Student: The surface this nanobody covers is a mostly helical face of a STAS domain-containing protein from Betaproteobacteria, with aromatic, aliphatic and charged side chains close together.

The target's sequence is MEINQDKWSFSGDYTFNEIPIHIEQLNQTSIDNPIILDFTKLKNIDTSLLSFIFEIKRKANLSNQSVKLSKIPKNLINLASLYGVEKYLK

The starting nanobody is QVQLVESGGGLVQAGGSLRLSCAASGFTFSVWRMEWYRQAPGKEREGVAWILAFGHGTRYADSVKGRFTISRDNAKNTVYLQMNSLKPEDTAVYYCNVRVLDSGIENVNYWGQGTQVTVSA

Predicted complex (target, then binder):
């Protein structure tokens, strides 16, 4: 993902094959301000994106920072609803 | 209510194996990271192994790498710890843990009651 200050842009595929790279990037990233996750350029996703969003929210919560999601694709919403966790995308 | 129930502990000789199970209920199991911790007598609780949501990544404490394997079965709401090549220093109470978001404000930790593992020389 590309980080421009408070905007975190998600481009391309976010599936189980990519998750270790994204987790490592998150581990090295400080959240010192409110952030916006932008999904405009997403392509293929699976449940790995849900788990990654939750890891971001956990890290932000530890620093008392809010996380806002922008341009959430319908398939991500449907996936979250299937697992009963749509409320955590707000 | 979130509940975690560990099982599978016992007495085993050094070099032996055990498989611990943690049955989870009261939350959407598959979307949360699950963790194993242990606490030896007179010591602080320490992290042993972690498995990401949906089972796509694992991490281990250096002391157990290559010997322990964490896995999960999301259909059974169960996380496992396969412990091979056990040593007396692995003797501890083993705890299952989950951290969930609470209304988007805080991480809330839930712990099981633990299962005793005793490794004899």

Tutor: Numbering runs sequentially along each chain, not by an antibody scheme. Every structure and change in binding here is computed, not measured. Each variant is compared with the template, the best design so far.

Student: The first substitution is R99D, in the binder's CDR3. The starting design has no reliable docking position, so R99 has no assignable partners. Is predicted binding stronger or weaker?

Tutor: Stronger, and this becomes the template. D99 lies against the target's R58. Replacing a positive side chain with a negative one probably turns repulsion into attraction.

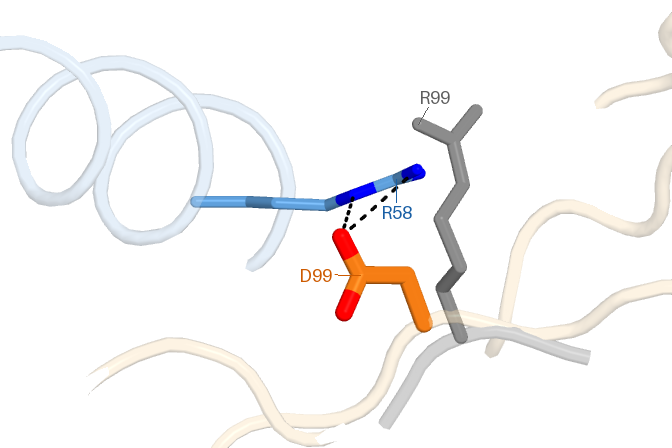
R99D beside the target's R58, with the old side chain gray, the new one orange and target residues blue. The close-ups each come from a single predicted structure, whose polar contacts are dashed; the discussion ignores those that don't recur across predictions.

Student: Next is L101Y, also in CDR3. The leucine rests against the target's F54, K57, R58 and Y88. How does the variant stack up against the template in the predictions?

Tutor: Behind it, so L101 stays. The model can no longer place the binder reliably. A rigid tyrosine ring may not fit where the leucine does.

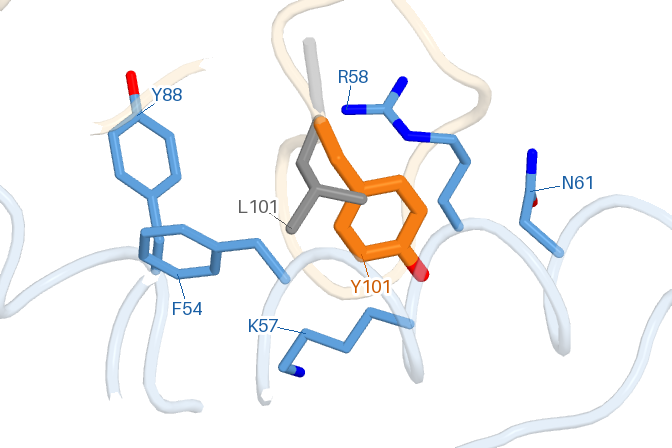
L101Y among the target's F54, K57, R58, N61 and Y88.

Student: V100R+I105M changes CDR3 residues that have no consistent target contact. Is it expected to improve or spoil binding?

Tutor: To improve it, and both are carried forward. R100 grazes the target's R58 and Y88, while M105 meets N64, Q65 and S66. The binder's A53 gains the target's S51, though its T28, V31 and F54 lose contacts. Longer side chains may extend the loop's reach, but neither substitution can be credited alone.

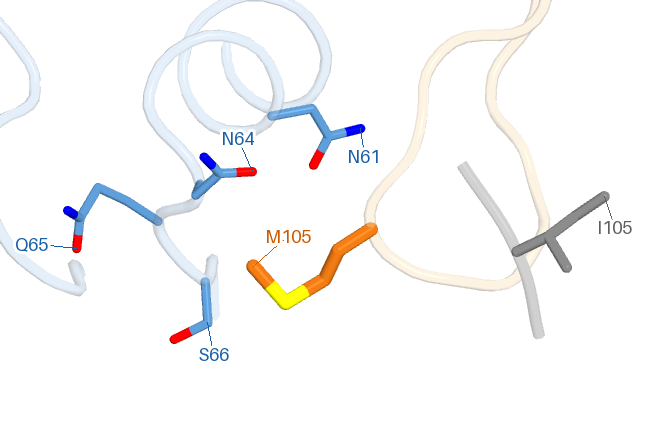
I105M near the target's N61, N64, Q65 and S66, with the old binder laid onto the new pose.

Student: A53H replaces the CDR2 alanine that sits against the target's S51. Stronger or weaker, as modelled?

Tutor: Much weaker, with no dependable binding position, so the template stands. Histidine is probably too bulky or too polar this close to the helix.

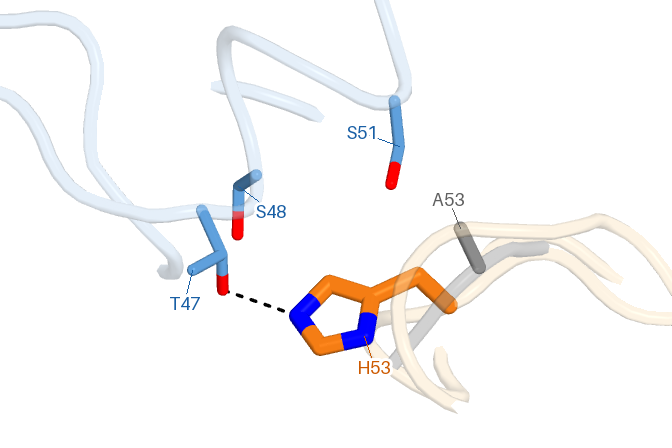
A53H near the target's T47, S48 and S51.

Student: Now S30Y+N107R. S30, in CDR1, brushes the target's Y83. N107, in CDR3, lies along the target's R58 and hydrogen-bonds to its backbone and to N61. Where does the prediction put this variant?

Tutor: Behind the template, and both are dropped. Y30 settles against Y83, but R107 only leans on N61, without the hydrogen bonds, and the binder's M105 leaves the target's N64 and Q65. Losing those bonds and putting a positive charge near R58 could explain it, though the tyrosine may share the blame.

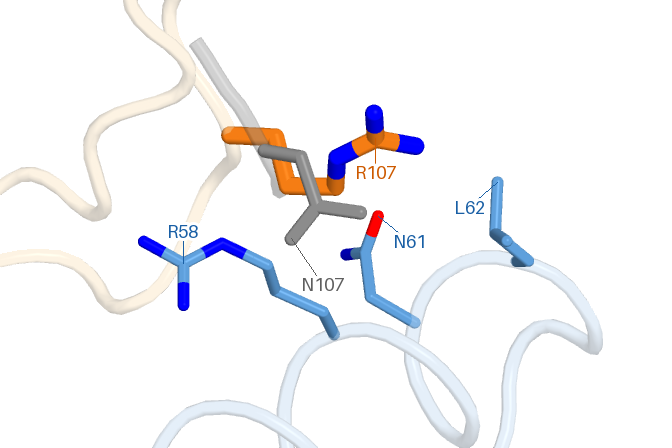
N107R beside the target's R58, N61 and L62.

Student: L101G removes the side chain lying against the target's F54, K57, R58 and Y88. Does that help or hurt computed binding?

Tutor: It hurts, so leucine remains. G101 only skims K57. The binder's D102 picks up Y88, but M105 loses the target's N64, Q65 and S66. Glycine probably leaves a hydrophobic gap and loosens the loop.

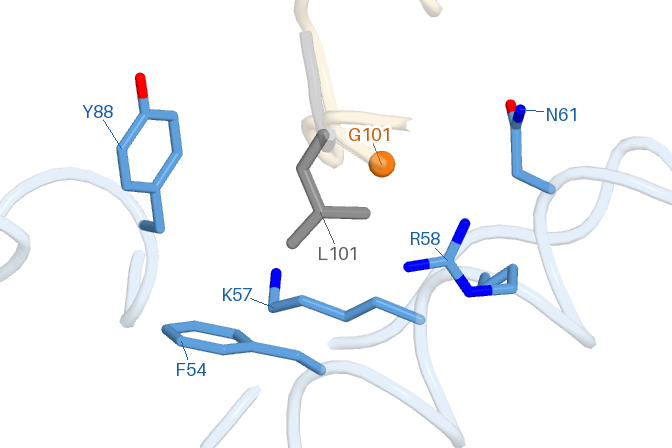
L101G with the target's F54, K57, R58, N61 and Y88.

Student: L52I alters a CDR2 leucine touching the target's I23 and E55. Which word fits its predicted binding, stronger or weaker?

Tutor: Stronger, and I52 joins the template. It keeps E55 and loses I23, so the contacts don't explain the gain. Branching nearer the backbone might steady the start of the loop.

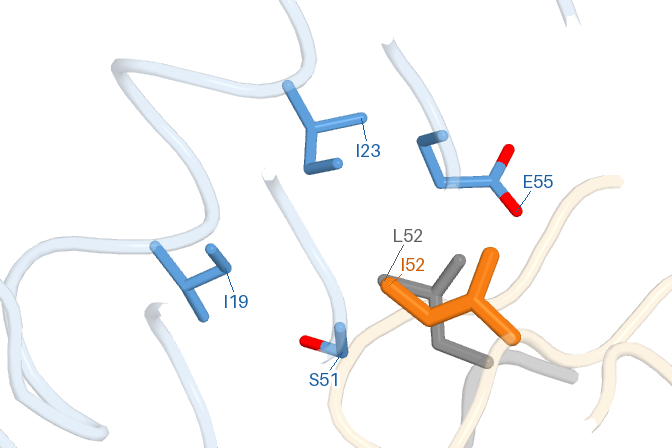
L52I near the target's I19, I23, S51 and E55.

Student: In A53V+N109R, the alanine lies against the target's S51, while N109, in CDR3, has no regular partner. How does the model rank it against the template?

Tutor: Ahead, so both are kept. V53 lightly touches the target's I19, I23, S48 and S51, and R109 still has no regular partner. The binder's T28 gains contact with the target's Y83, including a hydrogen bond to its backbone. Its V31 trades Y83 and V85 for L50, and its F54 leaves T47. Valine seems to fit where histidine does not, but the gain belongs to the pair.

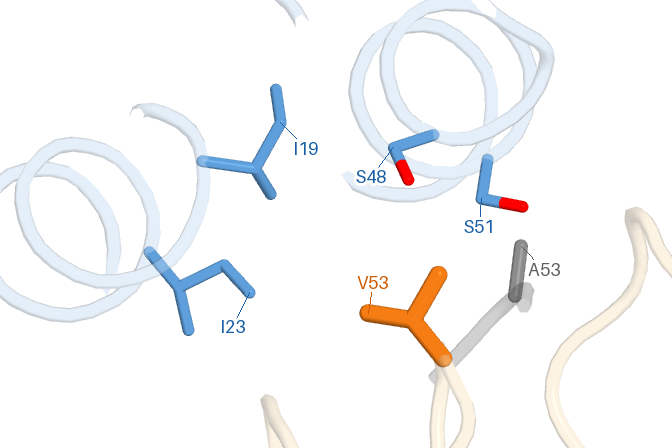
A53V near the target's I19, I23, S48 and S51, with the old binder laid onto the new pose.

Student: S30N changes a serine now in light contact with the target's S51 and Y83. Should it improve or spoil binding?

Tutor: It is predicted to spoil it badly, and serine stays. Residue 30 makes a backbone hydrogen bond to S51 and no longer reaches Y83. Those contacts don't account for so large a loss.

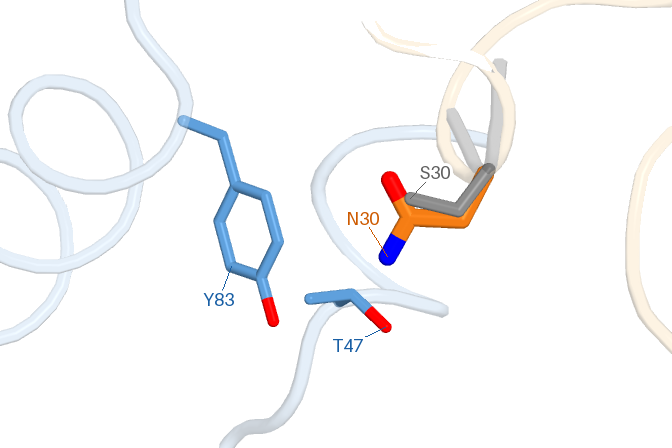
S30N beside the target's T47 and Y83.

Student: Next, F54R+L101I. The binder's own F54, in CDR2, rests on the target's F16, and L101 on the target's F54, K57 and Y88. Is the computed binding stronger or weaker?

Tutor: Far weaker, with no trustworthy placement, so neither is kept. Arginine gives up an aromatic pairing and isoleucine reshapes a hydrophobic contact. Either could be responsible.

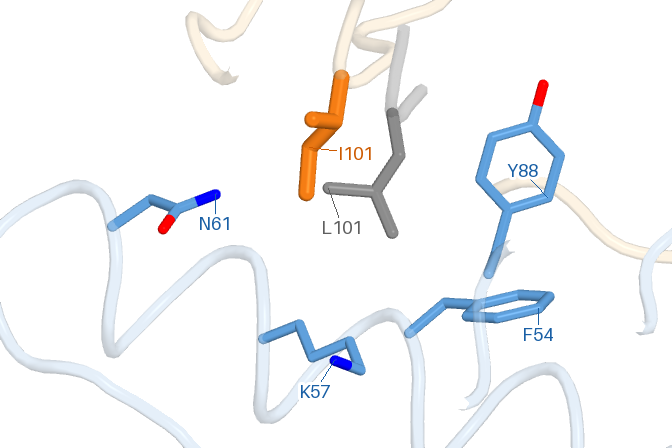
L101I near the target's F54, K57, N61 and Y88, with the variant laid onto the earlier design's pose.

Student: G104N replaces a CDR3 glycine with no lasting target contact. How does it compare with the template in the model?

Tutor: It comes out ahead and is carried forward. N104 has no lasting contact either, so the interface offers no direct explanation. Asparagine might restrain the loop while still allowing a tight turn.

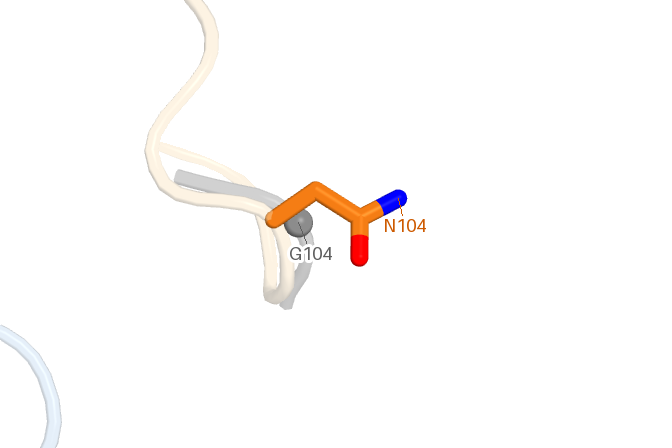
G104N, with no target residue close enough to be drawn.

Student: L101D puts an acid in place of the leucine, which now touches the target's K57 and Y88. Is that predicted to improve or spoil binding?

Tutor: To spoil it severely, so the template stands. D101 forms a salt bridge with K57, but its Y88 contact goes. The binder's M105 also loses Y88, and N107 loses its hold on the target's R58. A charge pair apparently cannot replace leucine's nonpolar fit.

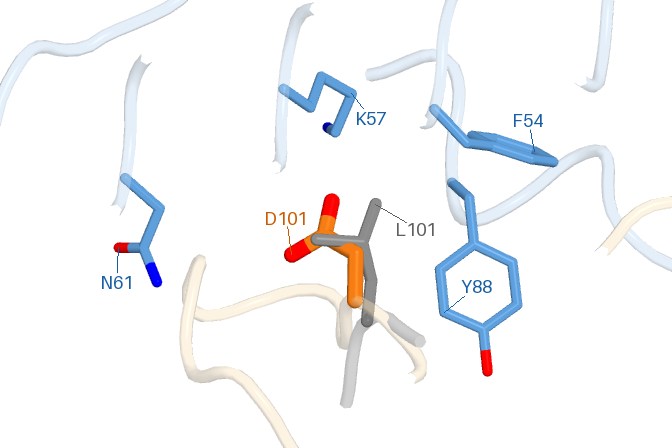
L101D among the target's F54, K57, N61 and Y88.

Student: Now L101M+M105L. L101 touches the target's K57 and Y88, while M105 touches Y88 and makes a backbone hydrogen bond to N61. Stronger or weaker, by the prediction?

Tutor: Weaker, and both are discarded. M101 adds the target's F54, and L105 lies against Y88 and K90 but lacks the bond to N61. That bond may matter, though the two effects can't be separated here.

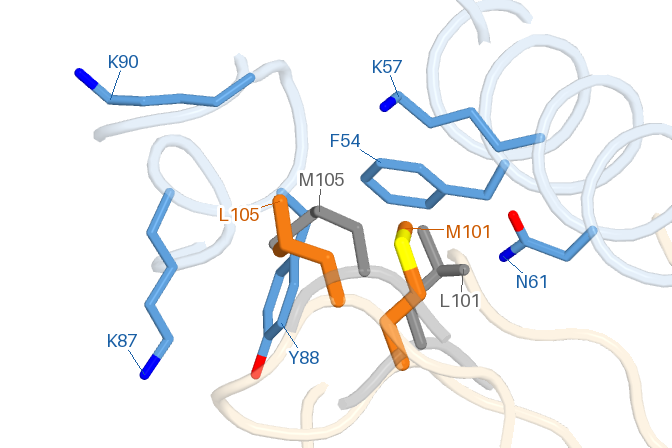
L101M+M105L near the target's F54, K57, N61, K87, Y88 and K90.

Student: D102W replaces a CDR3 aspartate that just reaches the target's Y88. Where does its modelled binding fall relative to the template?

Tutor: Far behind, so D102 stays. The tryptophan lies on the target's R58 and N61, while the binder's M105 and N107 lose their hydrogen bonds involving the backbone there, and V31 loses the target's L50. The large ring probably displaces better interactions than it supplies.

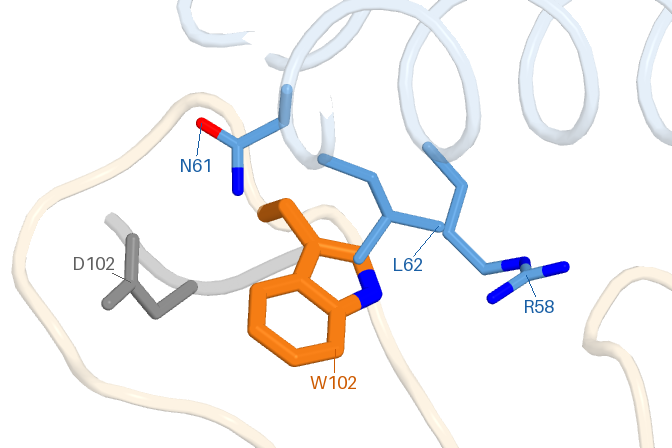
D102W near the target's R58, N61 and L62, with the old binder laid onto the new pose.

Student: In F54W+D99Q, the binder's F54 starts against the target's F16, and D99 lies against R58 in a salt bridge. Is the pair expected to help or harm binding?

Tutor: To harm it greatly, and neither is kept. The binder shifts, W54 only grazes the target's V85, Q99 has no stable partner, and the binder's H56 leaves F16. The larger ring and the lost charge are both plausible causes.

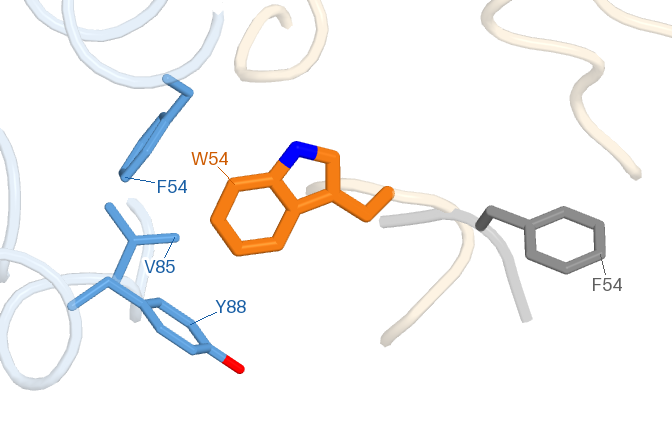
F54W near the target's F54, V85 and Y88, with the old binder laid onto the new pose.

Student: What about L101M alone, again replacing the leucine against the target's K57 and Y88? Is predicted binding stronger or weaker?

Tutor: Weaker, so leucine remains. M101 keeps those contacts and adds the target's F54, so touching more is not enough. The earlier pair could therefore fall behind without any harm from M105L. Together with tyrosine, glycine and aspartate, this suggests the site prefers leucine's compact, branched, nonpolar shape.

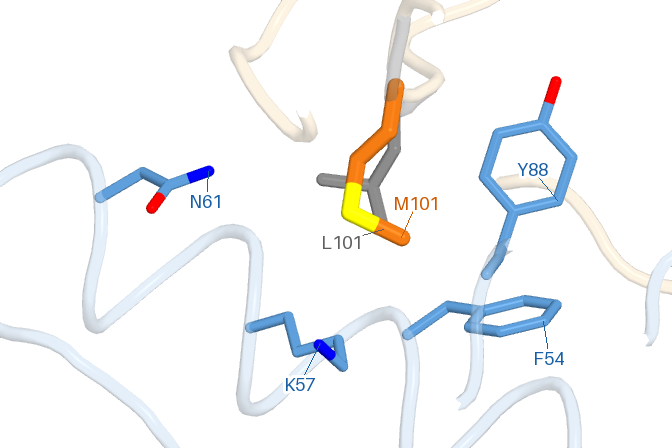
L101M with the target's F54, K57, N61 and Y88.

Student: S103R changes a CDR3 serine with no consistent target partner. How does it stack up in the predictions?

Tutor: Roughly level, and the template is unchanged. R103 finds no partner either. The binder's L101 gains the target's F54, while D99 loses its salt bridge and N107 loses contact with N61 and its bond to the R58 backbone. The contacts don't explain the tie, which warns against leaning on any single modelled bond.

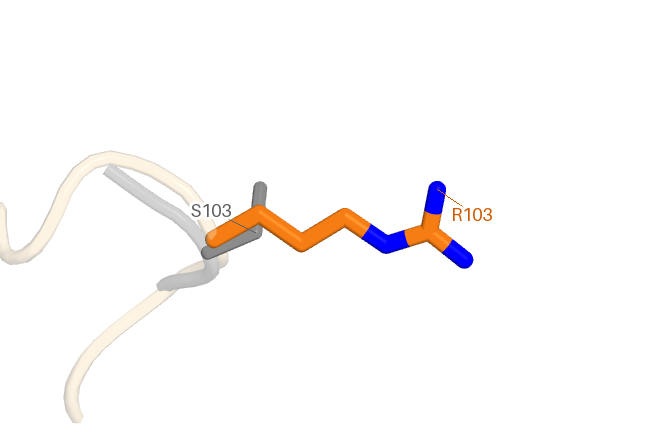
S103R, with no target residue near enough to be shown.

Student: N107D swaps an amide for an acid. N107 lies against the target's R58 and N61, hydrogen-bonding to the R58 backbone and to N61. Does computed binding improve or suffer?

Tutor: It suffers heavily, so N107 stays. D107 still touches R58 and bonds to N61, but the bond to the R58 backbone is gone. New backbone hydrogen bonds from the binder's D99 to R58 and L101 to Y88 don't rescue it. Asparagine can donate a hydrogen bond to a backbone carbonyl and aspartate cannot, which may be the reason. Arginine also loses that bond, perhaps through its length.

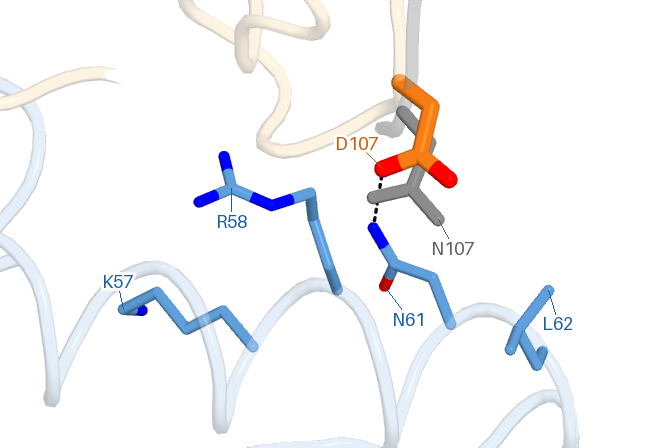
N107D beside the target's K57, R58, N61 and L62.

Student: S30A+V31A trims CDR1. S30 brushes the target's S51 and Y83, while V31 sits against the target's L50 and F54, with a backbone hydrogen bond to S51. Is the modelled binding stronger or weaker?

Tutor: Much weaker, and both are dropped. A30 only skims S51, and A31 only skims the target's S51, F54 and V85. The binder's R33, I52 and V53 gain contacts with E55, I23 and S51 respectively, without making up the loss. Removing valine's hydrophobic bulk is a likely cause, but serine may matter too, since S30N alone is also predicted to bind much more weakly.

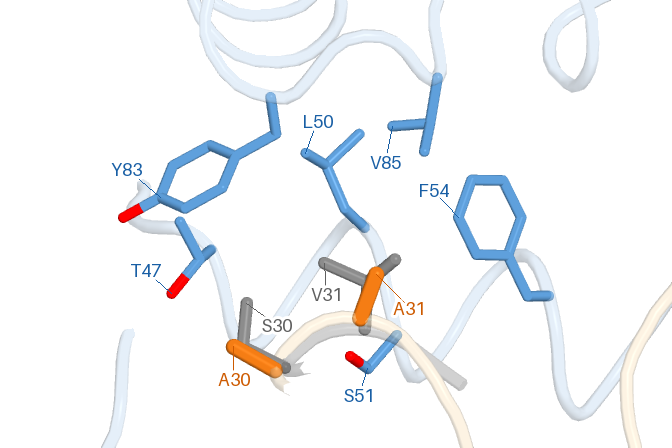
S30A+V31A near the target's T47, L50, S51, F54, Y83 and V85.

Student: Which design is best overall?

Tutor: The one carrying L52I+A53V+R99D+V100R+G104N+I105M+N109R. It is predicted to bind far better than the start, and its interface is modelled with confidence.

Its sequence is QVQLVESGGGLVQAGGSLRLSCAASGFTFSVWRMEWYRQAPGKEREGVAWIIVFGHGTRYADSVKGRFTISRDNAKNTVYLQMNSLKPEDTAVYYCNVDRLDSNMENVRYWGQGTQVTVSA

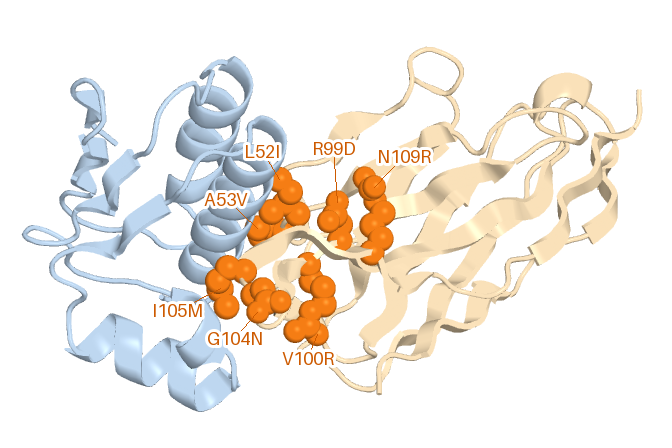
The whole final complex, with the target pale blue, the binder pale orange and side chains that differ from the start as orange spheres.

Student: So what does this target want from a binder?

Tutor: The predictions favor nonpolar side chains of fitting size over the target's L50, F54 and Y88. The binder's V31 covers L50 and F54, W32 covers F54 and Y88, and L101 lies between K57 and Y88, where no tested replacement does as well. In CDR2, the binder's F54 and H56 put rings against the target's F16, and I52 meets S51 and E55. Position 53 accepts alanine or valine.

Around these, they favor matched polar partners. The binder's D99 pairs with the target's R58, and R33 with E55, although R33 also sits near the like charge of R58. N107 supplies a neutral amide for the R58 backbone and N61. M105 makes a backbone hydrogen bond to N61, R100 bonds to Y88, and T28 to the backbone of Y83. N104 is favored without any steady contact.

They disfavor large rings at binder positions 53, 101 and 102, an acid at 101 or 107, asparagine at 30, and trimming 30 and 31 together. An added contact or salt bridge is not enough if it costs the fit of the surrounding loop.